Designing an antibody Fv against a YCII-related domain

The most distinctive residue of this site is a glutamine at the end of a helix, which offers a binder both its side-chain amide and its backbone. It belongs to the target, a YCII-related domain-containing protein from Bacteroidota. All structures and binding outcomes described here come from computation, and none has been measured.

Target sequence: MFIIELTYKVSLTEVDPFMAEHMAFLEKNYALGNFLASGRKVPRDGGLIFCQADSKAHIEALMQEDPFVYQDLADVRVIEFVASRAEAGLQGLLASS

Starting Fv: VH: EVQLVESGGGLVQPGGSLRLSCAASEFTVSDNLMSWVRQAPGKGLEWVSVIFVSDSTHYADSVKGRFTISRDSSKNTLYLQMNSLRAEDTAVYYCARKGVLSGFDYWGQGTLVTVSS VL: DIQMTQPPSPLFASVGDRVTITCRASQSIRKTLAWYQQKPGKAPKLLIYKASNLQSGVPSRFSGSGSETEFTLTISSLQPDDFATYYCQQLFRLSFTFGQGTKVEIK

Predicted structure:
């Protein structure tokens, strides 16, 4: 399991022109099964993406396709964690023993 | 060490087809952004195509509709299928890897494609 | 479509000179610029990425600066090994266009 944090390096007015391409990147990765959930941070200085992948390195390479990343509009932090507990509706996310 | 080795270049007539290969070692092609870059004799570098980790592809306008970038994960190999070749496609073709948050950090030695009647 | 413009080639210099090579983008690319060195018959070699970051293994006499539309590659003291052609490349759009190159030749 991974959490991707995007933190804007520029004002929202500089991000907005690329929002449509960013949303298309998200939709593609939802369709591929890479992304599970995403949303805006509070306060709104970026966003979070919950995702599954084989490795942290794979996620870092995947994020190069996001215009927020390749246009240097946001910094990326990738957090890997082992999902050991979940609510009933999310049991499929758990690491198998 | 990381290595990229291109092959499949040669002489071909205008309107012909050719498939280039780029074998990679010490890293996985499918986990990296991969690109083709060409250089006509005595000329500068021209970006040709890119394939992303997601299999999304992009092309220079000069080759769009004629060239197709692809890869085979089982062979750890990048490909460029070139169709409807023209004289202006004559060049040394390099495969390259884009580093994360970096430029094109690894390049092959290139393979020469000559399009001549 | 982002055009990258470098000064006319060749640029003549002597060993020990401070050499500056400029690159101009047709629109702002922030700092998404790379510099490459190429010698005859060889593949390009990455020198600088993100306008100012030195690639591992590149001598410290190389440096990069600039942002938005105007960028500079500097060689603080030219060595015999530095006679080559230098290319800039934008990575702001997925077209990854290169400048036409600037050849540094012996004076």
């Amino acid at each position: 399991m991974f959490i991707i944090e995007l933190t804007y390096k520029v004002s929202l007015t500089e991000v907005d022109p690329f929002m449509a391409e960013h949303m298309a990147f998200l939709e593609k990765n939802y369709a591929l099964g890479n992304f599970l959930a995403s949303g805006r941070k509070v306060p709104r200085d970026g966003g979070l993406i919950f995702c599954q992948a084989d490795s942290k390195a794979h996620i870092e390479a995947l994020m190069q396709e996001d215009p927020f990343v390749y246009q240097d509009l946001a910094d990326v932090r990738v957090i890997e964690f082992v999902a050991s507990r979940a609510e009933a509706g999310l049991q499929g996310l758990l690491a198998s023993s | 060490e990381v290595q990229l080795v291109e092959s499949g270049g040669g002489l071909v007539q205008p309107g012909g087809s050719l498939r280039l290969s780029c074998a990679a070692s010490e890293f996985t092609v499918s986990d990296n952004l991969m690109s083709w870059v060409r250089q006509a004799p005595g000329k500068g570098l021209e970006w040709v195509s890119v394939i992303f980790v997601s299999d999304s592809t992009h092309y220079a306008d000069s080759v769009k509709g004629r060239f197709t970038i692809s890869r085979d994960s089982s062979k750890n190999t990048l490909y460029l299928q070139m169709n409807s070749l023209r004289a202006e496609d004559t060049a040394v073709y390099y495969c390259a890897r884009k580093g994360v948050l970096s430029g094109f950090d690894y390049w092959g030695q290139g393979t020469l494609v000559t399009v001549s009647s | 479509d982002i055009q990258m413009t470098q000064p006319p080639s060749p640029l003549f210099a002597s060993v020990g000179d401070r050499v500056t090579i400029t690159c101009r983008a047709s629109q702002s690319i922030r700092k998404t610029l790379a510099w490459y060195q190429q010698k005859p018959g060889k593949a390009p070699k990455l020198l600088i990425y993100k306008a100012s970051n030195l690639q591992s293994g590149v001598p410290s006499r190389f440096s990069g600066s600039g942002s938005e539309t105007e960028f500079t590659l500097t060689i603080s003291s030219l060595q015999p090994d530095d006679f080559a052609t230098y290319y800039c490349q934008q990575l702001f759009r997925l077209s990854f266009t290169f400048g036409q190159g600037t050849k540094v030749e012996i004076k």

Numbering runs sequentially along each chain and follows no antibody convention. The glutamine is target Q71. At the start, the light chain covers it and its neighbors, while the heavy chain lies along the helical stretch from target H58 to E65. Each variant is built on the incumbent, the best design so far, and compared with it.

1. The first variant combines heavy-chain S56->N, K98->L and D105->E with light-chain T32->L. S56 hydrogen-bonds to target K28, K98 hydrogen-bonds to target Q64, D105 has no steady partner, and T32 rests against target Q71. For this binder, predicted association is strongly disfavored relative to the incumbent. The model cannot place it reliably on the target. Leucine cannot replace the lysine's hydrogen bond, but any of the substitutions could contribute.

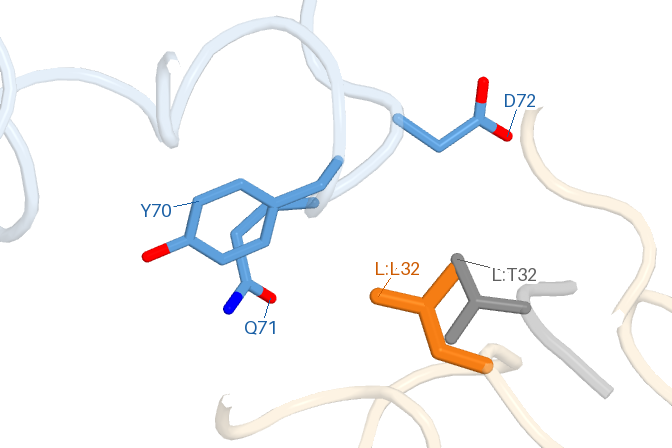
Light-chain T32->L near target Y70, Q71 and D72, with the old side chain in gray, the new one in orange and target residues in blue. Throughout, dashed lines are the polar contacts of just the one model drawn; the text counts only contacts that most of the models share.

2. Next come heavy-chain F52->L and S54->R with light-chain K50->R and R93->Y. F52 lies against target E65, and S54 hydrogen-bonds to target K28 and E65. K50 forms a salt bridge with target D72 close to target K9, while R93 only grazes the target. For predicted binding, the set is severely detrimental. No dependable binding mode emerges. An arginine at heavy-chain 54 may be too large and too positive beside target K28, though this is not tested alone.

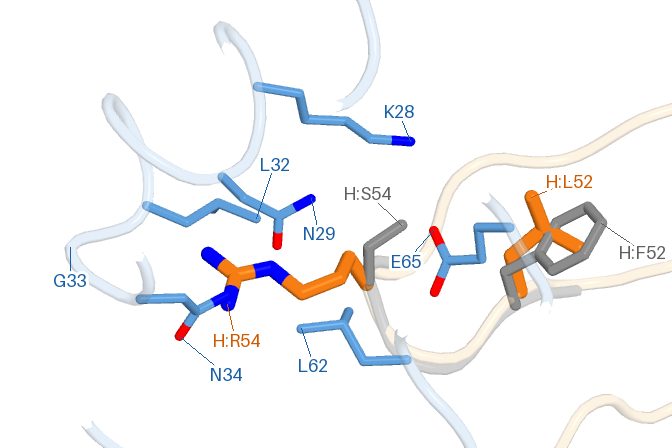
Heavy-chain S54->R and F52->L, overlaid on the earlier design's pose, near target K28, L32, L62 and E65.

3. Heavy-chain K98->I, by itself, replaces the CDR-H3 lysine that hydrogen-bonds to target Q64. Modeling suggests that the binder loses much of its affinity. Its placement becomes uncertain. Isoleucine is shorter and has no side-chain donor, so the polar reach to Q64 probably matters, which could also account for variant 1.

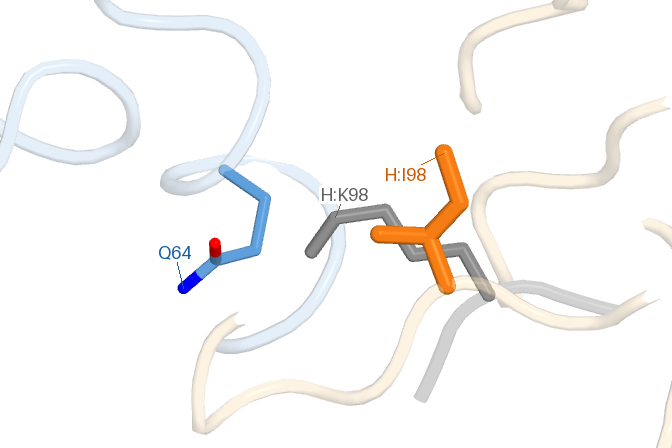
Heavy-chain K98->I beside target Q64.

4. This variant carries heavy-chain D31->Y and V100->T with light-chain F92->L and R93->L. D31 hydrogen-bonds to target H58, and V100 sits against target E60, A61 and Q64. F92 touches target F18 and Q71 and bonds to Q71 through its backbone, while R93 is marginal. The complex is predicted to form far less readily. No trustworthy structure results, and with both chains altered the cause cannot be assigned.

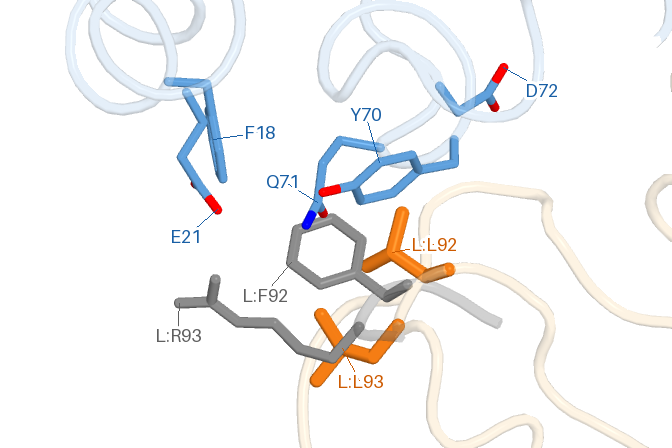
Light-chain F92->L and R93->L near target F18, E21, Y70 and Q71.

5. Light-chain F92->G strips away the ring that lies against target F18 and Q71. Predicted affinity shows a steep decline from the incumbent. The model finds no settled orientation. Glycine could still make the backbone hydrogen bond, so the likely cost, in this version of CDR-L3, is lost packing or a looser loop.

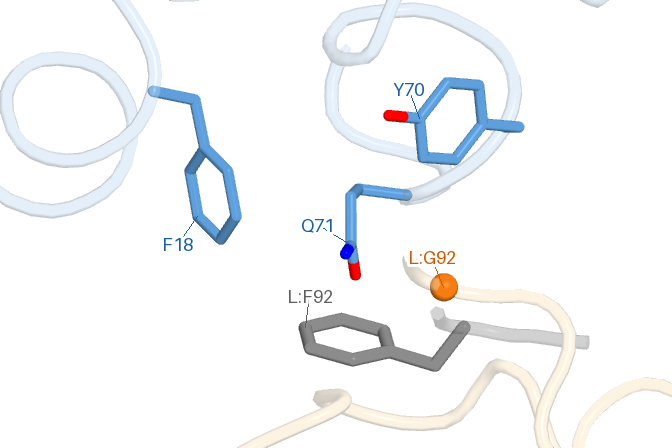
Light-chain F92->G near target F18, Y70 and Q71.

6. Heavy-chain D55->G and L101->N are joined by light-chain T32->N and F92->S. D55 has no steady contact, L101 brushes target Q64 and V69, and both T32 and F92 touch target Q71. This variant is expected to bind far less tightly than the incumbent. Again there is no reliable placement. Losing the F92 ring may be enough, as in variant 5, so we learn little about the other substitutions.

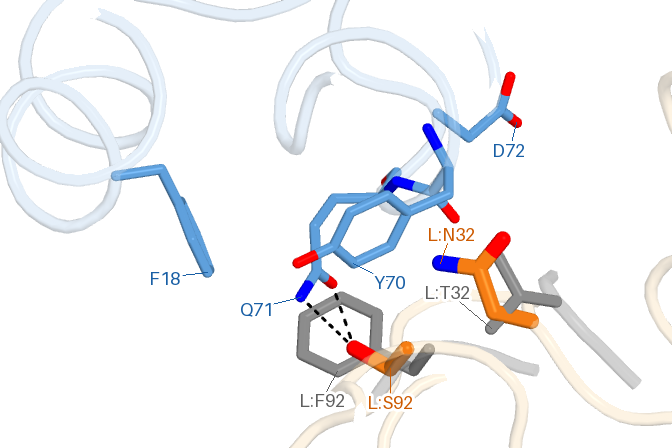
Light-chain F92->S and T32->N near target F18, Q71 and D72.

7. Heavy-chain L101->N is now made alone, at the leucine that brushes target Q64 and V69. Predicted association is favored over the incumbent. N101 makes a backbone hydrogen bond to Q64, and a small polar residue plausibly lets CDR-H3 settle against that amide better than a little-used leucine does. Notice that the same substitution was hidden in the poor result of variant 6. This design becomes the incumbent.

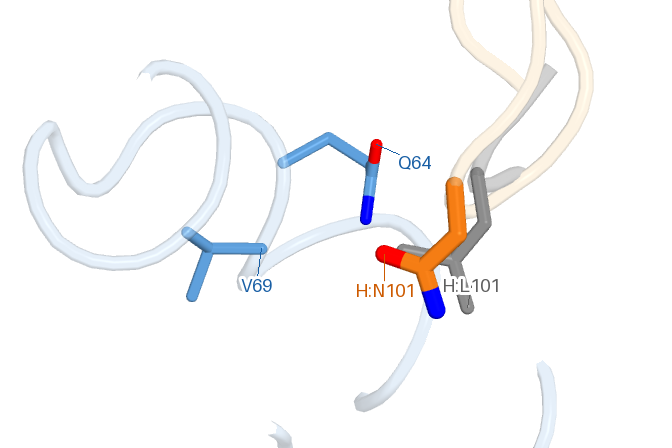
Heavy-chain L101->N beside target Q64 and V69.

8. Heavy-chain F52->Y and light-chain F92->R replace the rings that meet target E65 and target F18 and Q71, respectively. As far as predicted binding goes, the pair is detrimental. Y52 keeps the E65 contact, and R92 hydrogen-bonds to Q71, including its backbone, but no longer touches F18. Elsewhere, heavy-chain S56 loses its bonds to target K28 and E65, and light-chain R30 loses its bond to the Q71 backbone. Heavy-chain S54 gains a backbone bond to E65, and light-chain R30 and T32 gain contact with target D72, but these gains apparently do not cover the losses.

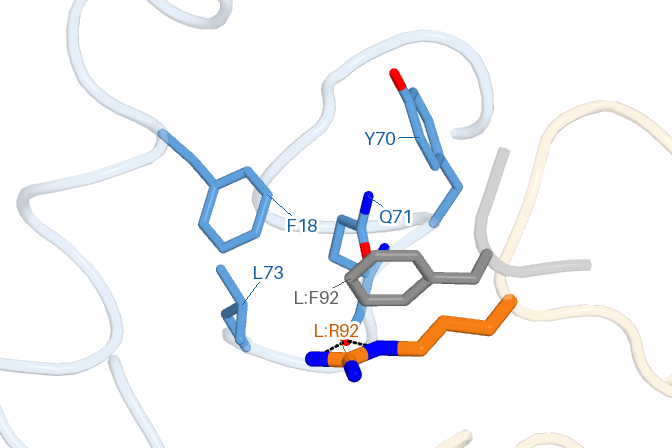
Light-chain F92->R near target F18, Y70, Q71 and L73.

9. Light-chain R30->L replaces an arginine that, in the incumbent, forms a salt bridge with target E14, hydrogen-bonds to the target Q71 backbone and lies against target L73. Modeling suggests a large loss of affinity. The binder has no well-defined position. Leucine could supply nonpolar contact, but probably cannot make up for the arginine's charge and hydrogen bonding.

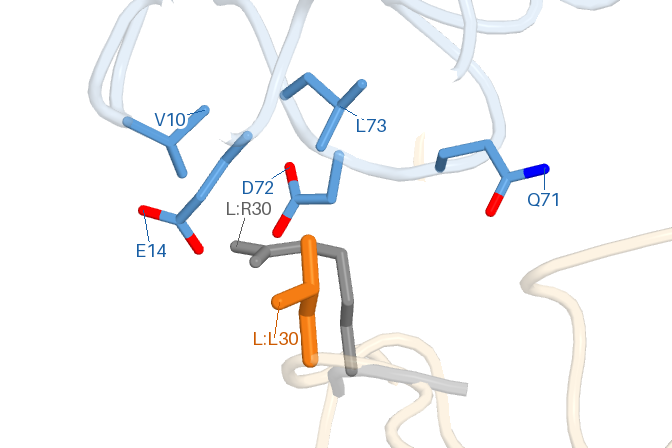
Light-chain R30->L near target E14, Q71, D72 and L73.

10. Heavy-chain K98->S and light-chain K50->G remove the lysines that bond to target Q64 and pair with target D72, respectively. The complex is computed to form much less readily. The docking is unresolved. Serine is polar but probably too short to do the work of K98. Because that position is sensitive on its own, the share due to K50->G is unknown.

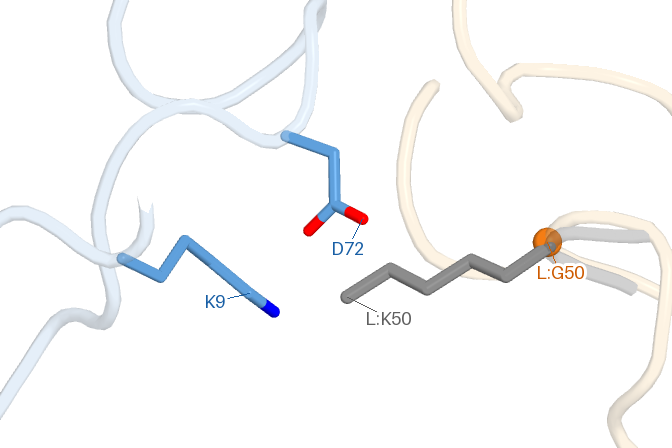
Light-chain K50->G, overlaid on the earlier design's pose, near target K9 and D72.

11. Light-chain L94->K puts a charge where leucine rests against target Y70. Predicted affinity shows a large decline from the incumbent. K94 still touches Y70 but finds no salt bridge, and heavy-chain S56 loses its hydrogen bond to target E65. An unpaired charge at the interface may be the cost, although the contacts explain the size of the drop poorly.

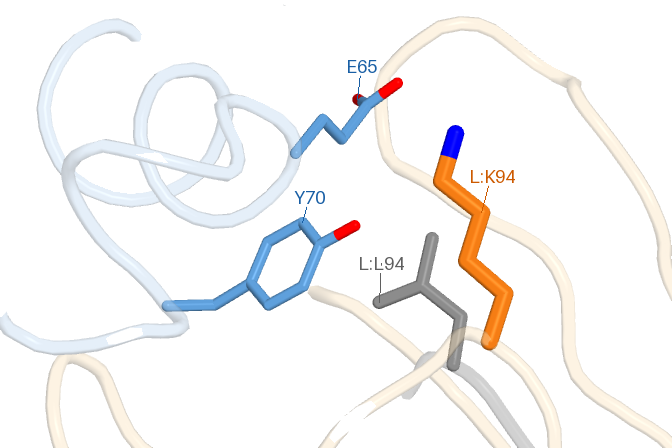
Light-chain L94->K near target E65 and Y70.

12. Heavy-chain L33->V accompanies light-chain T32->I. L33 only skims target Q64, and T32 rests against target Q71. The variant is predicted to bind more tightly than the incumbent. I32 contacts both Q71 and target D72, while V33 remains marginal near target A61 and Q64. Heavy-chain F52 gains contact with Q64, and light-chain K50 is no longer close to the like charge of target K9. A snugger fit is a reasonable inference, though neither substitution can take the credit alone. Both are carried forward.

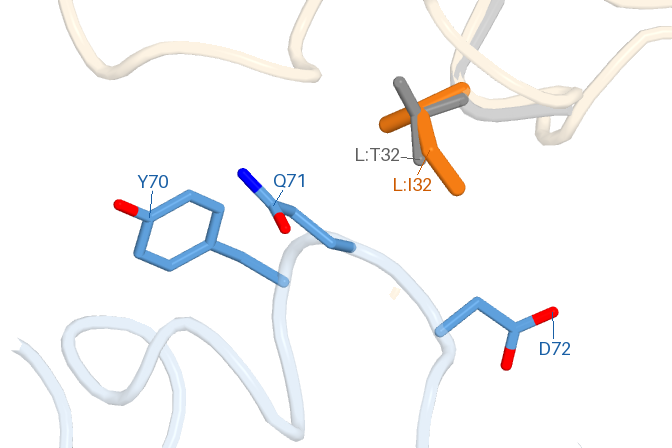
Light-chain T32->I near target Y70, Q71 and D72.

13. Heavy-chain D55->G is combined with light-chain F92->G, R93->D and L94->K. D55 has no steady partner, F92 meets target F18 and Q71, R93 by now forms a salt bridge with target E21, and L94 touches target Y70. Predicted association is favored over the incumbent, and all four substitutions are kept. K94 takes over the E21 salt bridge, hydrogen-bonds to the target E65 backbone and lies against E65 and Y70. G92 retains the backbone bond to Q71, D93 hardly touches the target, and G55 has no steady contact. Light-chain R30 reaches F18 and pairs with target E14, though it gives up a bond to the target D72 backbone. Heavy-chain F52 loses its contact with target Q64, and light-chain K50 is again near target K9. Recall that F92->G and L94->K each fared very badly alone in earlier backgrounds. Perhaps removing R93 frees E21 for the lysine while R30 covers the space left by the ring, but no variant separates these effects.

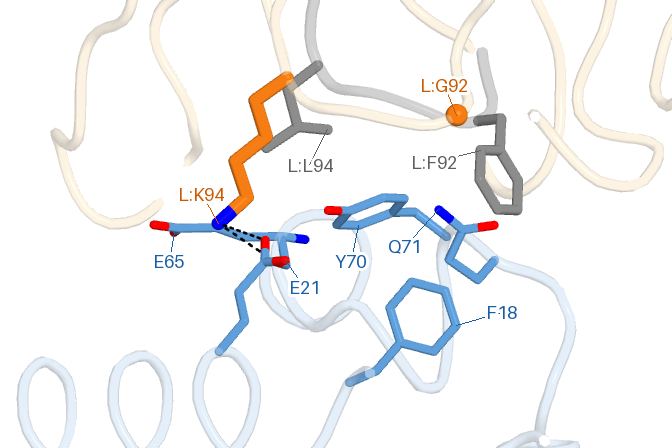
Light-chain L94->K and F92->G near target F18, E21, E65, Y70 and Q71.

14. Heavy-chain S30->I enlarges a CDR-H1 residue that is only just in reach of target H58. For predicted binding, the substitution is about neutral. I30 is equally peripheral, so its added nonpolar surface seems to find nothing to bury against. The incumbent stays.

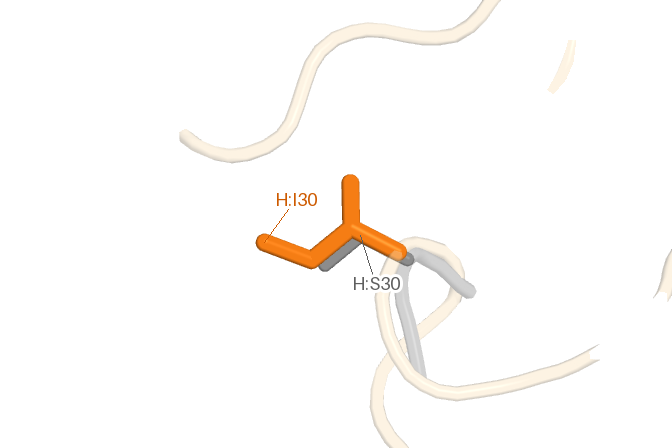
Heavy-chain S30->I, with no target residue close enough to be drawn.

15. Heavy-chain V33->T and F52->Y come with light-chain R30->F and G92->D. V33 is marginal, F52 lies against target E65, R30 engages target E14, F18, Q71 and L73, and G92 bonds to Q71 through its backbone. Modeling suggests that the binder loses affinity heavily. No credible arrangement is found. Losing the arginine is a likely contributor, given variant 9, but the other substitutions may add to it.

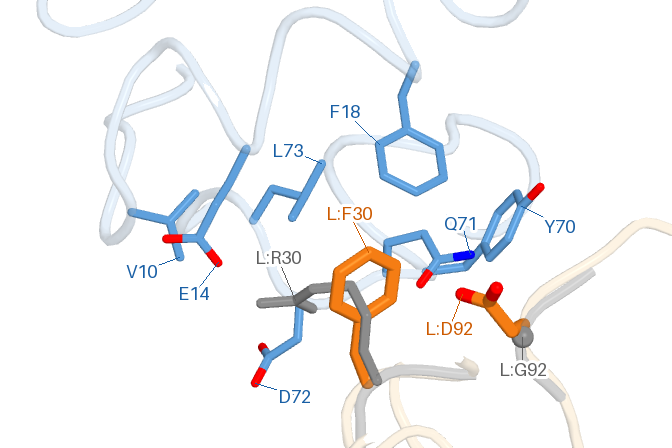
Light-chain R30->F and G92->D, overlaid on the earlier design's pose, near target E14, F18, Q71 and L73.

16. Heavy-chain V53->W replaces a valine nestled against target H58, A61 and L62. The complex is predicted to form far less readily. The model cannot seat the binder with any certainty. The indole is probably too large for a helix surface that valine already fits closely.

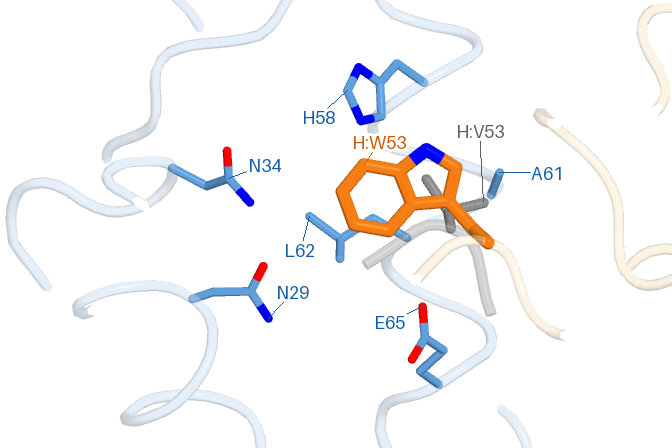
Heavy-chain V53->W near target H58, A61, L62 and E65.

17. Light-chain R30->L returns in the current background, where the arginine touches target F18 as well as E14, Q71 and L73. Predicted affinity shows a decline from the incumbent. This time the complex stays defined, with L30 against F18 and Q71, but the salt bridge and the hydrogen bond are gone. The remodeled interface may absorb the loss better than in variant 9, yet both results favor arginine.

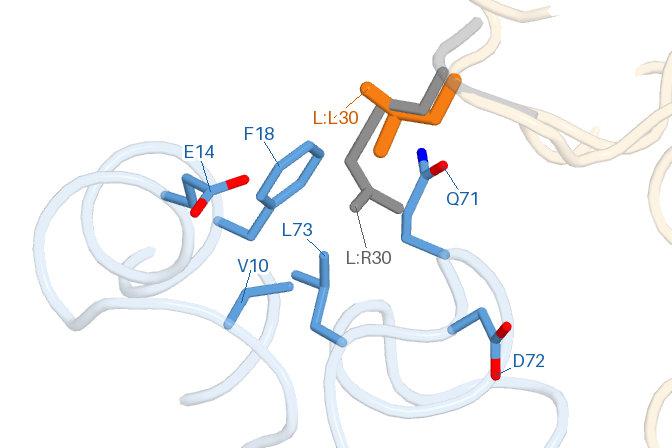
Light-chain R30->L near target E14, F18, Q71 and L73.

18. Heavy-chain S54->N is combined with light-chain R30->K, L91->F and G92->I. S54 hydrogen-bonds to target E65, R30 spans target E14, F18, Q71 and L73, L91 grazes target Y70, and G92 makes its backbone bond to Q71. This variant is expected to bind far less tightly than the incumbent. Its position is undetermined. Lysine keeps the charge but lacks arginine's flat guanidinium group, and the larger residues may crowd CDR-L3; neither idea is tested separately.

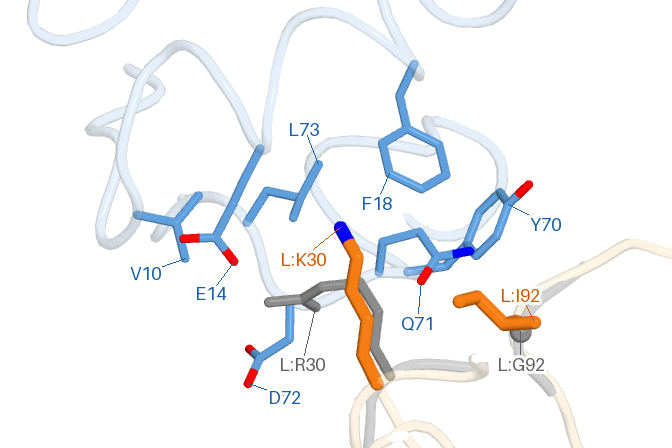
Light-chain R30->K and G92->I, overlaid on the earlier design's pose, near target E14, F18, Y70 and Q71.

The best design overall is variant 13, which has a confidently modeled interface and is predicted to bind far better than the start. It carries heavy-chain L33->V, D55->G and L101->N, and light-chain T32->I, F92->G, R93->D and L94->K.

Final Fv: VH: EVQLVESGGGLVQPGGSLRLSCAASEFTVSDNVMSWVRQAPGKGLEWVSVIFVSGSTHYADSVKGRFTISRDSSKNTLYLQMNSLRAEDTAVYYCARKGVNSGFDYWGQGTLVTVSS VL: DIQMTQPPSPLFASVGDRVTITCRASQSIRKILAWYQQKPGKAPKLLIYKASNLQSGVPSRFSGSGSETEFTLTISSLQPDDFATYYCQQLGDKSFTFGQGTKVEIK

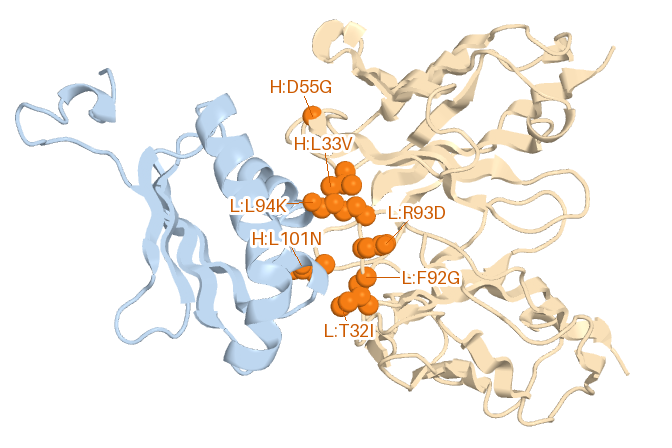
The final complex, with the target in pale blue, the binder in pale orange and the side chains that differ from the start as orange spheres.

What does this target want? On the heavy-chain side, the predictions favor polar partners for target Q64: a long donor, K98, and a small amide, N101, which in the final model bonds through both backbone and side chain. They also favor a compact nonpolar residue, V53, against target H58, A61 and L62. The best design retains heavy-chain D31 at target H58, F52 and S54 at target E65, S56 at target K28 and E65, and V100 at Q64, although none is tested alone.

On the light-chain side, the predictions favor positive charges that have acidic partners: R30 with target E14, K50 with D72 and K94 with E21, the evidence being clearest for R30. Target Q71 is held by hydrogen bonds from R30 and the G92 backbone, with nonpolar I32 alongside.

The predictions argue against nonpolar replacements for heavy-chain K98 or light-chain R30, and against a bulky ring at heavy-chain 53. Extra nonpolar surface at heavy-chain 30 brings no predicted gain. Light-chain G92 and K94 are favored only in the combination that includes D93, so avoid transferring either one without its neighbors.